Biochemist: The target is a cyclic nucleotide-binding domain-containing protein from Chloroflexota.

Target sequence: MDEKKLQEYINILRRTDVFYDLSQAQLQMVASICSEVEYKMGEIIFEENSAGDELYVIARGEVEILVDPSLVQTTPQPGASGPVTIATLRTGQTFGEVALVDRGLRTASARCASRRARLLVIPRERLITLCDSYPELGYRIMRNVAADLAFKIRGTDLLIREQLLWRPRPMGEPGVR

Starting minibinder: MSEKSKAIVQLFREKAAAAQNLDEFKAAKIEVYAIADASGVDDAEAVQDEISAISEVREPELKILEAARKFLSRLQ

Predicted starting complex, target first:
């Protein structure tokens, strides 16, 4: 990887939620294990339940995250429920990061949702090896991953709770929220 | 950005505002990107950036509306 490409990756990584608050030297270590790929509108990056070990950073574009409700539902609503978009991620966001903490299959599908999506690709094993070799870097990356997951969970919880808390009281029962 | 590209972005803005759910919103995005490609605009990256900016605001609104409708229909 030439010096200009390395610096470009450092600049991209510095602005991400997973690699935020890393030193220049730490960013350089992560950038050195990156490669690049581009997708077109509608192309599948990976599928739910597939094997995969890459982390992705969105350098430019949009990626939608999809799940198929029929894979976990016991109530029969076949065909009507196909894959559902649960999030759209944009430039500076990271996906596939669950692989850093969970070595299982992909928990969702990822699909290009813009005309082009330019992605940095980071192999899980190389990133984990780097984190194990440099514990301060590893701590900061894992803390950033945890904060991002907590934010996503909290956002979903708050929306649902707000809907429950502010609706009219049902059936004249007293003291409901 | 060219006048043609501005018109394409404005078309998306109107379709995104009119969309009543995420399926209509996604269909509008696909349609407008196809129009941009067929029109041969020189500034396709700028068009993508503008469409992404509109989507960043509108898409969460539609997700909230869909979730609220689903929740209320189960209770009512």
């Amino acid at each position: 990887m030439d010096e200009k490409k390395l610096q470009e990756y450092i600049n991209i990584l510095r602005r991400t939620d997973v690699f935020y608050d890393l030193s220049q030297a730490q960013l350089q270590m992560v950038a050195s294990i990156c490669s690049e790929v581009e997708y077109k509108m509608g192309e599948i990056i990976f599928e739910e339940n597939s094997a995969g070990d890459e982390l992705y950073v969105i350098a430019r574009g949009e990626v939608e995250i999809l799940v198929d409700p029929s894979l976990v539902q016991t109530t029969p609503q076949p065909g009507a429920s196909g894959p559902v978009t649960i999030a759209t991620l944009r430039t500076g966001q990271t996906f596939g990061e669950v692989a850093l903490v969970d070595r299982g299959l992909r928990t969702a599908s990822a699909r290009c949702a813009s005309r082009r999506a330019r992605l940095l690709v980071i192999p899980r094993e190389r990133l984990i090896t780097l984190c194990d070799s440099y514990p301060e870097l590893g701590y900061r990356i894992m803390r950033n991953v945890a904060a991002d997951l907590a934010f996503k969970i909290r956002g979903t919880d708050l929306l649902i709770r707000e809907q429950l808390l502010w609706r009219p009281r049902p059936m004249g029962e007293p003291g409901v929220r | 950005m060219s006048e043609k590209s501005k018109a394409i972005v404005q078309l998306f803005r109107e379709k995104a505002a009119a969309a009543q759910n995420l399926d209509e919103f996604k269909a509008a995005k696909i349609e407008v990107y196809a129009i941009a490609d067929a029109s041969g605009v020189d500034d396709a990256e700028a068009v993508q950036d503008e469409i992404s900016a509109i989507s960043e605001v509108r898409e969460p609104e539609l997700k909230i509306l869909e979730a609220a409708r689903k929740f209320l229909s189960r209770l009512q």

Structural biologist: All the structures and outcomes here are computed predictions, untested by experiment.

Biochemist: What happens when the first round changes the binder's phenylalanine 71 to tyrosine and leucine 72 to glutamate?

Structural biologist: Predicted affinity rises, and both substitutions are kept. On the binder's third helix, Phe71 rests against target Leu164, whereas Tyr71 meets target Trp166, possibly a favorable aromatic pairing. Position 72 has no lasting contact before or after, but its effect can't be separated out.

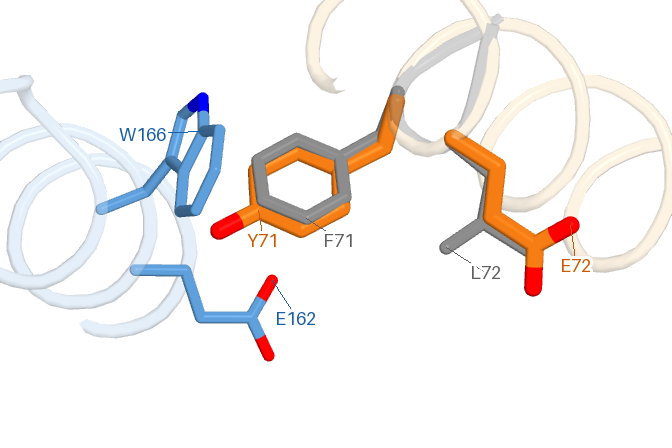
Phenylalanine 71 to tyrosine and leucine 72 to glutamate, with old side chains overlaid in gray, new ones in orange, and target Glu162 and Trp166 in blue. Here and below, any dashes link polar atoms that lie close in one sampled model; a bond that most other predictions lack is treated as absent in the text.

Biochemist: What about serine 52 to tyrosine with tyrosine 71 to valine?

Structural biologist: That ranks far lower than the best design so far. Binder Ser52, also on helix 3, sits against target Glu62, where a ring may not fit, and valine removes the ring that meets target Trp166. The variant can't be placed reliably, so both explanations are tentative.

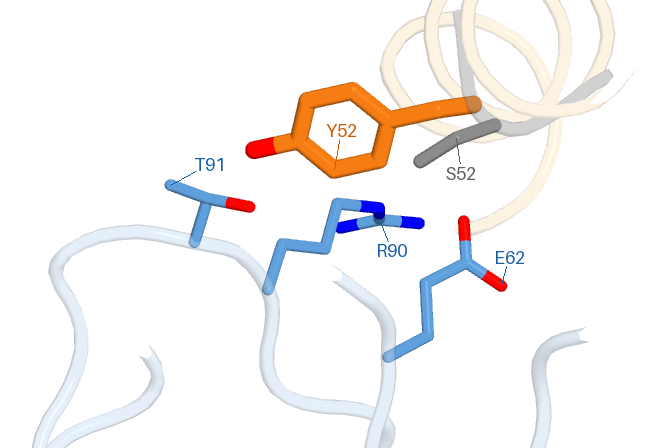
Serine 52 to tyrosine, with target Glu62, Arg90 and Thr91.

Biochemist: And isoleucine 30 to valine with lysine 70 to arginine?

Structural biologist: Predicted affinity is higher, so both carry forward. On binder helix 2, Ile30 lies against target Met41, which the smaller valine only grazes. Neither lysine nor arginine at 70 holds a contact in this round. The contacts don't explain the gain.

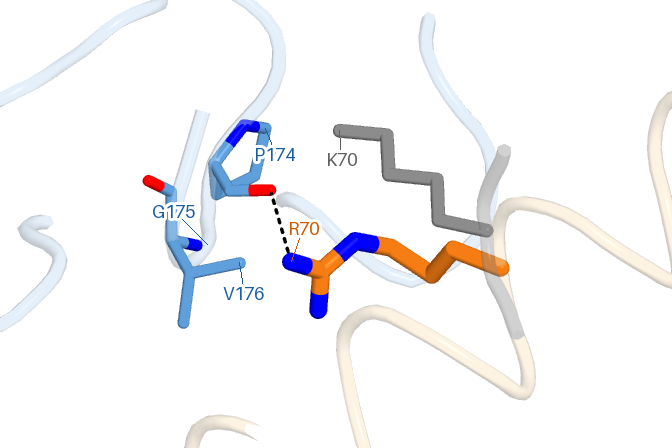
Lysine 70 to arginine, with target Pro174, Gly175 and Val176.

Biochemist: How does aspartate 37 to glutamate fare alongside alanine 67 to glycine?

Structural biologist: Predicted affinity falls sharply. Either acid at 37 forms a salt bridge with target Arg115, and Gly67 brushes target Glu162 where alanine has no regular partner. Binder Val30 even gains packing with target Met41, and binder Ser52 a hydrogen bond to target Glu62. The cause may lie outside these contacts, perhaps in glycine destabilizing helix 3.

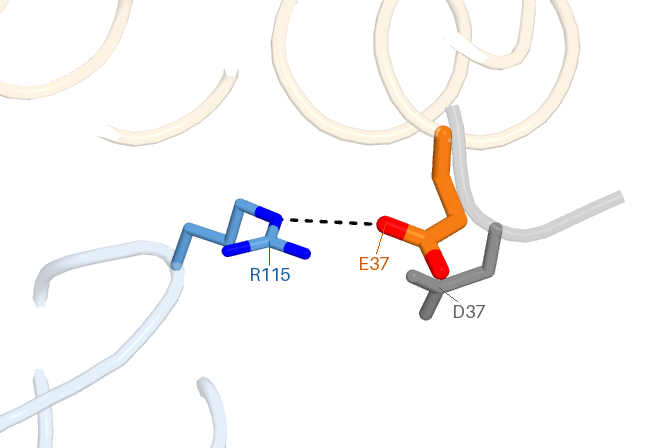
Aspartate 37 to glutamate, with target Arg115.

Biochemist: What comes of lysine 29 to methionine and glutamate 56 to glutamine?

Structural biologist: The design ranks much lower. Binder Lys29 lies along target Met41, pairs with target Glu62 and hydrogen-bonds to the backbone of target Ala113, while binder Glu56 rests on target Arg90. The variant has no dependable placement, plausibly because both substitutions remove charges that complement the target.

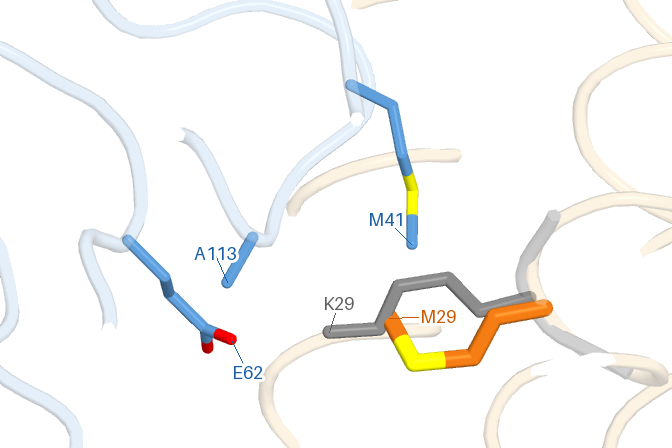
Lysine 29 to methionine, with target Met41, Glu62 and Ala113.

Biochemist: And serine 52 to valine with tyrosine 71 to arginine?

Structural biologist: This ranks higher and becomes the best design so far. Val52 keeps serine's contact with target Glu62 and adds target Arg90, perhaps by fitting against their hydrocarbon stems. Binder Tyr71 has no persistent contact by now, and Arg71 only skims target Trp166. Neither substitution can take sole credit. The gain comes although binder Lys63 loses its hydrogen bond to the backbone of target Ile86, and binder Glu59 now sits near the similarly charged target Glu62.

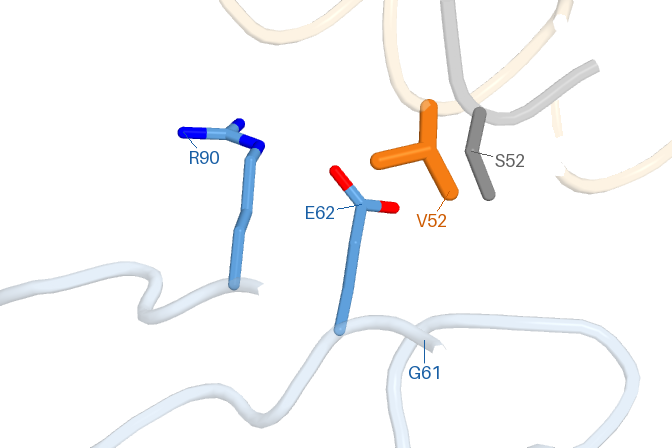
Serine 52 to valine, with target Gly61, Glu62 and Arg90.

Biochemist: What do tyrosine 33 to glutamate and aspartate 49 to glutamate do?

Structural biologist: Predicted affinity is far lower. Binder Tyr33 covers target Met41, Ser114 and Arg115, and binder Asp49 forms a salt bridge with target Arg60. The new contacts are too uncertain to read, but trading a broad ring for a charge seems more disruptive than lengthening an acid.

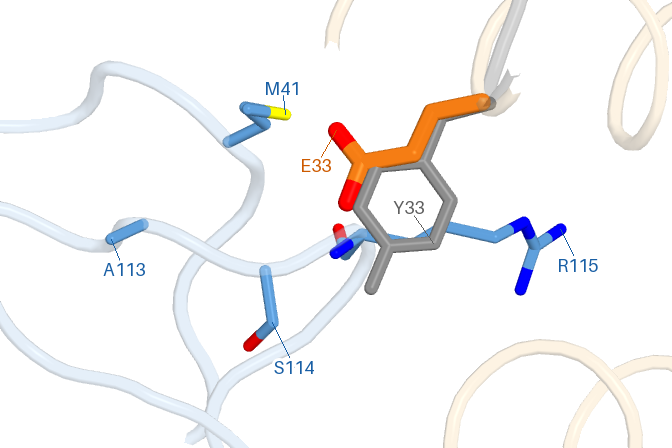
Tyrosine 33 to glutamate, overlaid on the earlier pose, with target Met41, Ser114 and Arg115.

Biochemist: How about alanine 36 to methionine with glutamine 48 to glutamate?

Structural biologist: Predicted affinity falls. Met36 reaches target Arg115, which alanine doesn't. Gln48 touches target Ser114 and hydrogen-bonds to the backbone of target Arg115 and Arg116, whereas Glu48 forms salt bridges with those arginines and target Arg60. Glutamate lacks the amide's hydrogen-bond donor, so the new charge pairs may not repay the lost backbone bonds, though methionine could also contribute.

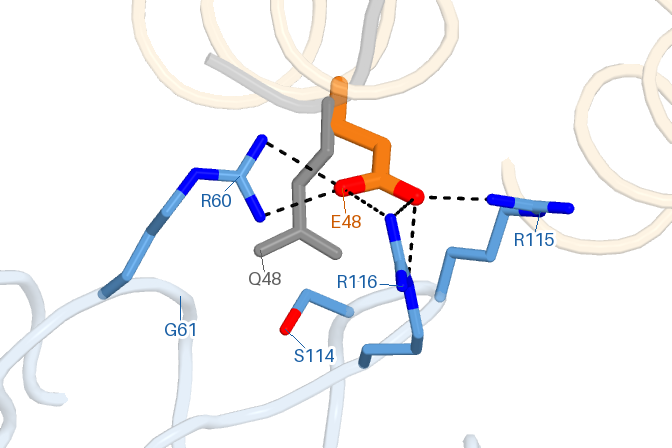
Glutamine 48 to glutamate, with target Arg60, Ser114, Arg115 and Arg116.

Biochemist: Where does valine 52 to histidine with arginine 74 to tyrosine rank?

Structural biologist: It ranks far lower. In the best design so far, Val52 nestles against target Glu62 and Arg90, and binder Arg74 lies on target Trp166. Histidine may crowd the first site, and tyrosine gives up a positive charge beside an aromatic ring. Without a trustworthy arrangement for the variant, that remains inference.

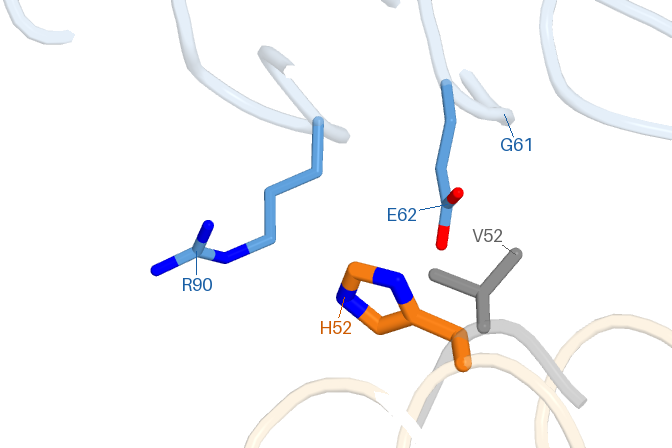
Valine 52 to histidine, with target Gly61, Glu62 and Arg90.

Biochemist: And aspartate 49 to tryptophan with glutamate 56 to lysine?

Structural biologist: Predicted affinity falls steeply. The original acids face target Arg60 and Arg90, respectively. Where this variant sits is unclear, but tryptophan can't form the salt bridge to the first arginine, and lysine would probably repel the second.

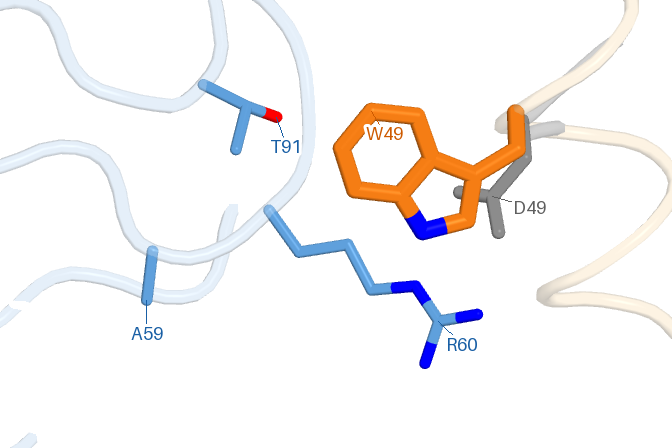
Aspartate 49 to tryptophan, overlaid on the earlier pose, with target Ala59, Arg60 and Thr91.

Biochemist: What of the round with serine 55 to aspartate and glutamate 56 to glutamine?

Structural biologist: Its predicted affinity is lower. Ser55 only brushes target Glu62 and Arg90. Asp55 gains a salt bridge to that arginine but presses against the glutamate, while Gln56 keeps its contact with the arginine and loses its charge. Repulsion between the acids, or the neutralized position 56, may outweigh the new bridge.

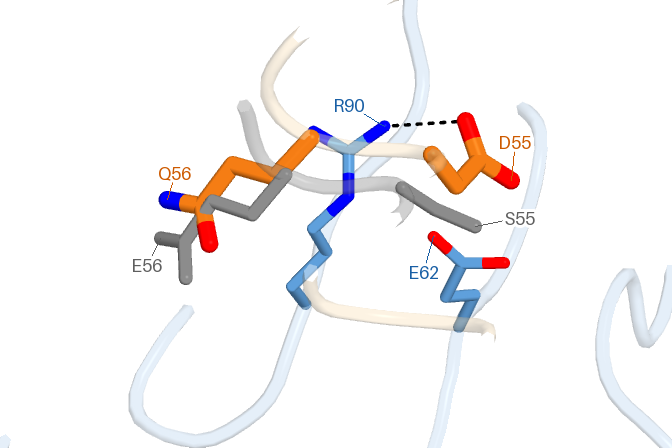
Serine 55 to aspartate and glutamate 56 to glutamine, with target Glu62 and Arg90.

Biochemist: How do tyrosine 33 to leucine and arginine 74 to lysine fare?

Structural biologist: Together they rank much lower. Leu33 still meets target Met41 and Arg115 but misses Ser114. Lys74 loses arginine's packing with target Trp166 and just grazes target Arg167. Both sites may prefer flat side chains, since keeping only hydrophobicity or charge appears insufficient for this pair.

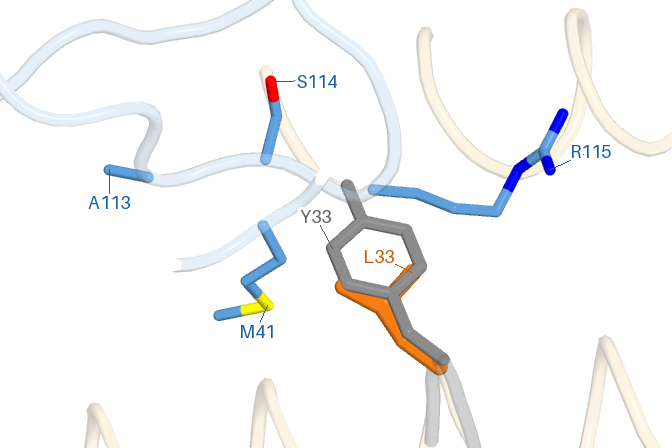
Tyrosine 33 to leucine, with target Met41, Ser114 and Arg115.

Biochemist: What about glutamine 48 to tryptophan with glutamate 56 to glutamine?

Structural biologist: The variant ranks lower. Trp48 leans on target Arg115 and Arg116 without glutamine's hydrogen bonds to their backbone, and Gln56 again stays against target Arg90. Bulk seems a poor replacement for those bonds, although the lost charge at 56 could matter too.

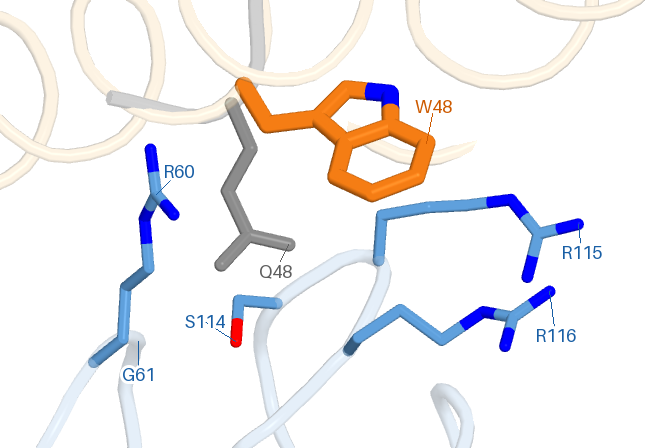
Glutamine 48 to tryptophan, with target Ser114, Arg115 and Arg116.

Biochemist: And glutamine 48 to tyrosine with arginine 74 to isoleucine?

Structural biologist: Predicted affinity is much lower. Tyr48 rests on target Arg115 without the backbone bonds, and Ile74 trades firm contact with target Trp166 for a light touch there and at Pro168. Nearby contacts shift: binder Glu45 gains a salt bridge to target Arg116, while binder Val52 loses target Arg90. Both substitutions plausibly contribute.

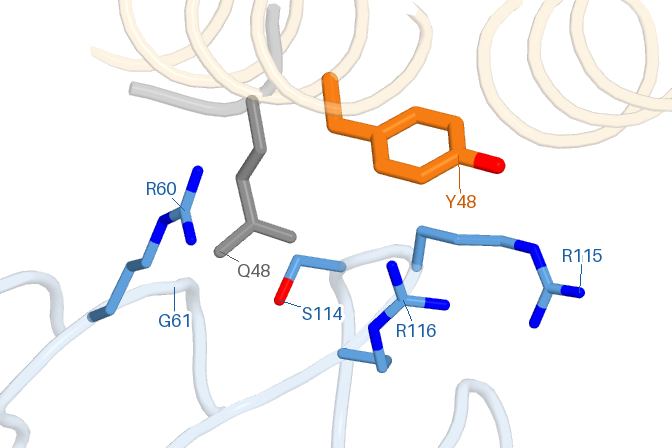
Glutamine 48 to tyrosine, with target Ser114, Arg115 and Arg116.

Biochemist: What follows from lysine 26 to histidine and aspartate 49 to glutamate?

Structural biologist: Predicted affinity falls. Binder Lys26 pairs with target Glu64 despite the positive target Arg111 nearby, whereas His26 scarcely reaches target Glu64 or Met41. Glu49 keeps the bridge to target Arg60. Elsewhere, binder Arg71 gains a bridge to target Glu162, and binder Val52 slips off target Arg90. The lost lysine pairing is a likely cause, though it isn't isolated.

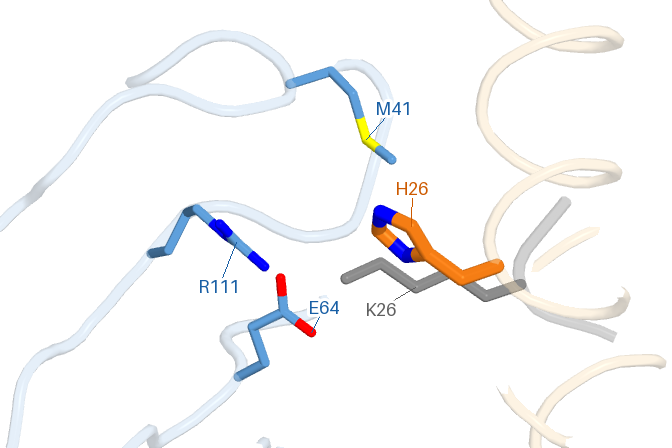
Lysine 26 to histidine, with target Met41, Glu64 and Arg111.

Biochemist: And glutamate 45 to phenylalanine with valine 52 to alanine?

Structural biologist: That ranks far lower. Binder Glu45 lies along target Arg60 in a salt bridge that phenylalanine can't make, and alanine offers target Glu62 and Arg90 less surface than valine. Either loss could matter, but no reliable complex emerges to show the new contacts.

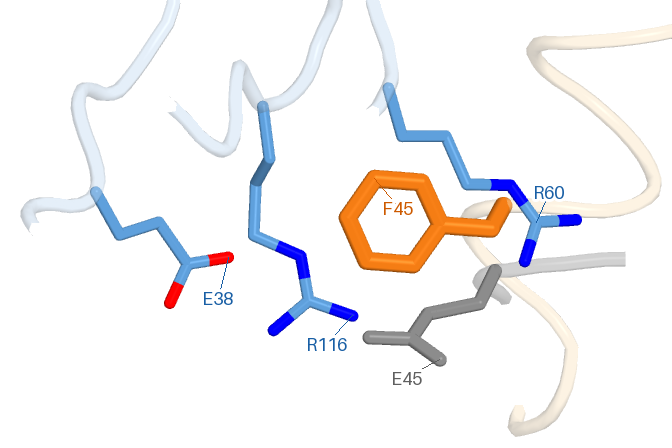
Glutamate 45 to phenylalanine, with target Glu38, Arg60 and Arg116.

Biochemist: Which design ranks highest overall?

Structural biologist: The one from round six, whose predicted affinity is far higher than the start's and whose interface is confidently modelled. It differs from the start by Val30, Val52, Arg70, Arg71 and Glu72.

Final sequence: MSEKSKAIVQLFREKAAAAQNLDEFKAAKVEVYAIADASGVDDAEAVQDEIVAISEVREPELKILEAARRRESRLQ

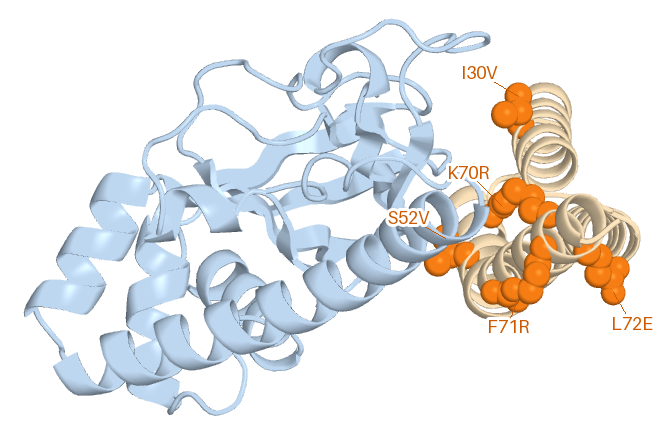
The final complex, with the target in pale blue, the binder in pale orange and the substituted side chains as orange spheres.

Biochemist: So what does this target want from a binder?

Structural biologist: The predictions favor acids facing its arginines: binder Asp37 at target Arg115, binder Glu45 and Asp49 at target Arg60, and binder Glu56 and Glu59 at target Arg90. Positive side chains answer its acids, with binder Lys26, Lys29 and Arg70 pairing with target Glu64, Glu62 and Glu162, respectively, in the final model.

Shape appears to matter too. The favored binder has tyrosine at 33 across target Met41, Ser114 and Arg115, glutamine at 48 for backbone hydrogen bonds, a compact valine at 52 against target Glu62 and Arg90, and arginine at 74 on target Trp166.

Because the substitutions come in pairs, each preference is an inference. On that basis, the predictions argue against removing or reversing the matched charges, putting rings at 48 or 52, shrinking 52 to alanine, or placing glycine in helix 3. They also discourage new acids at 48 or 55, where added salt bridges come with lost backbone bonds or a neighboring like charge.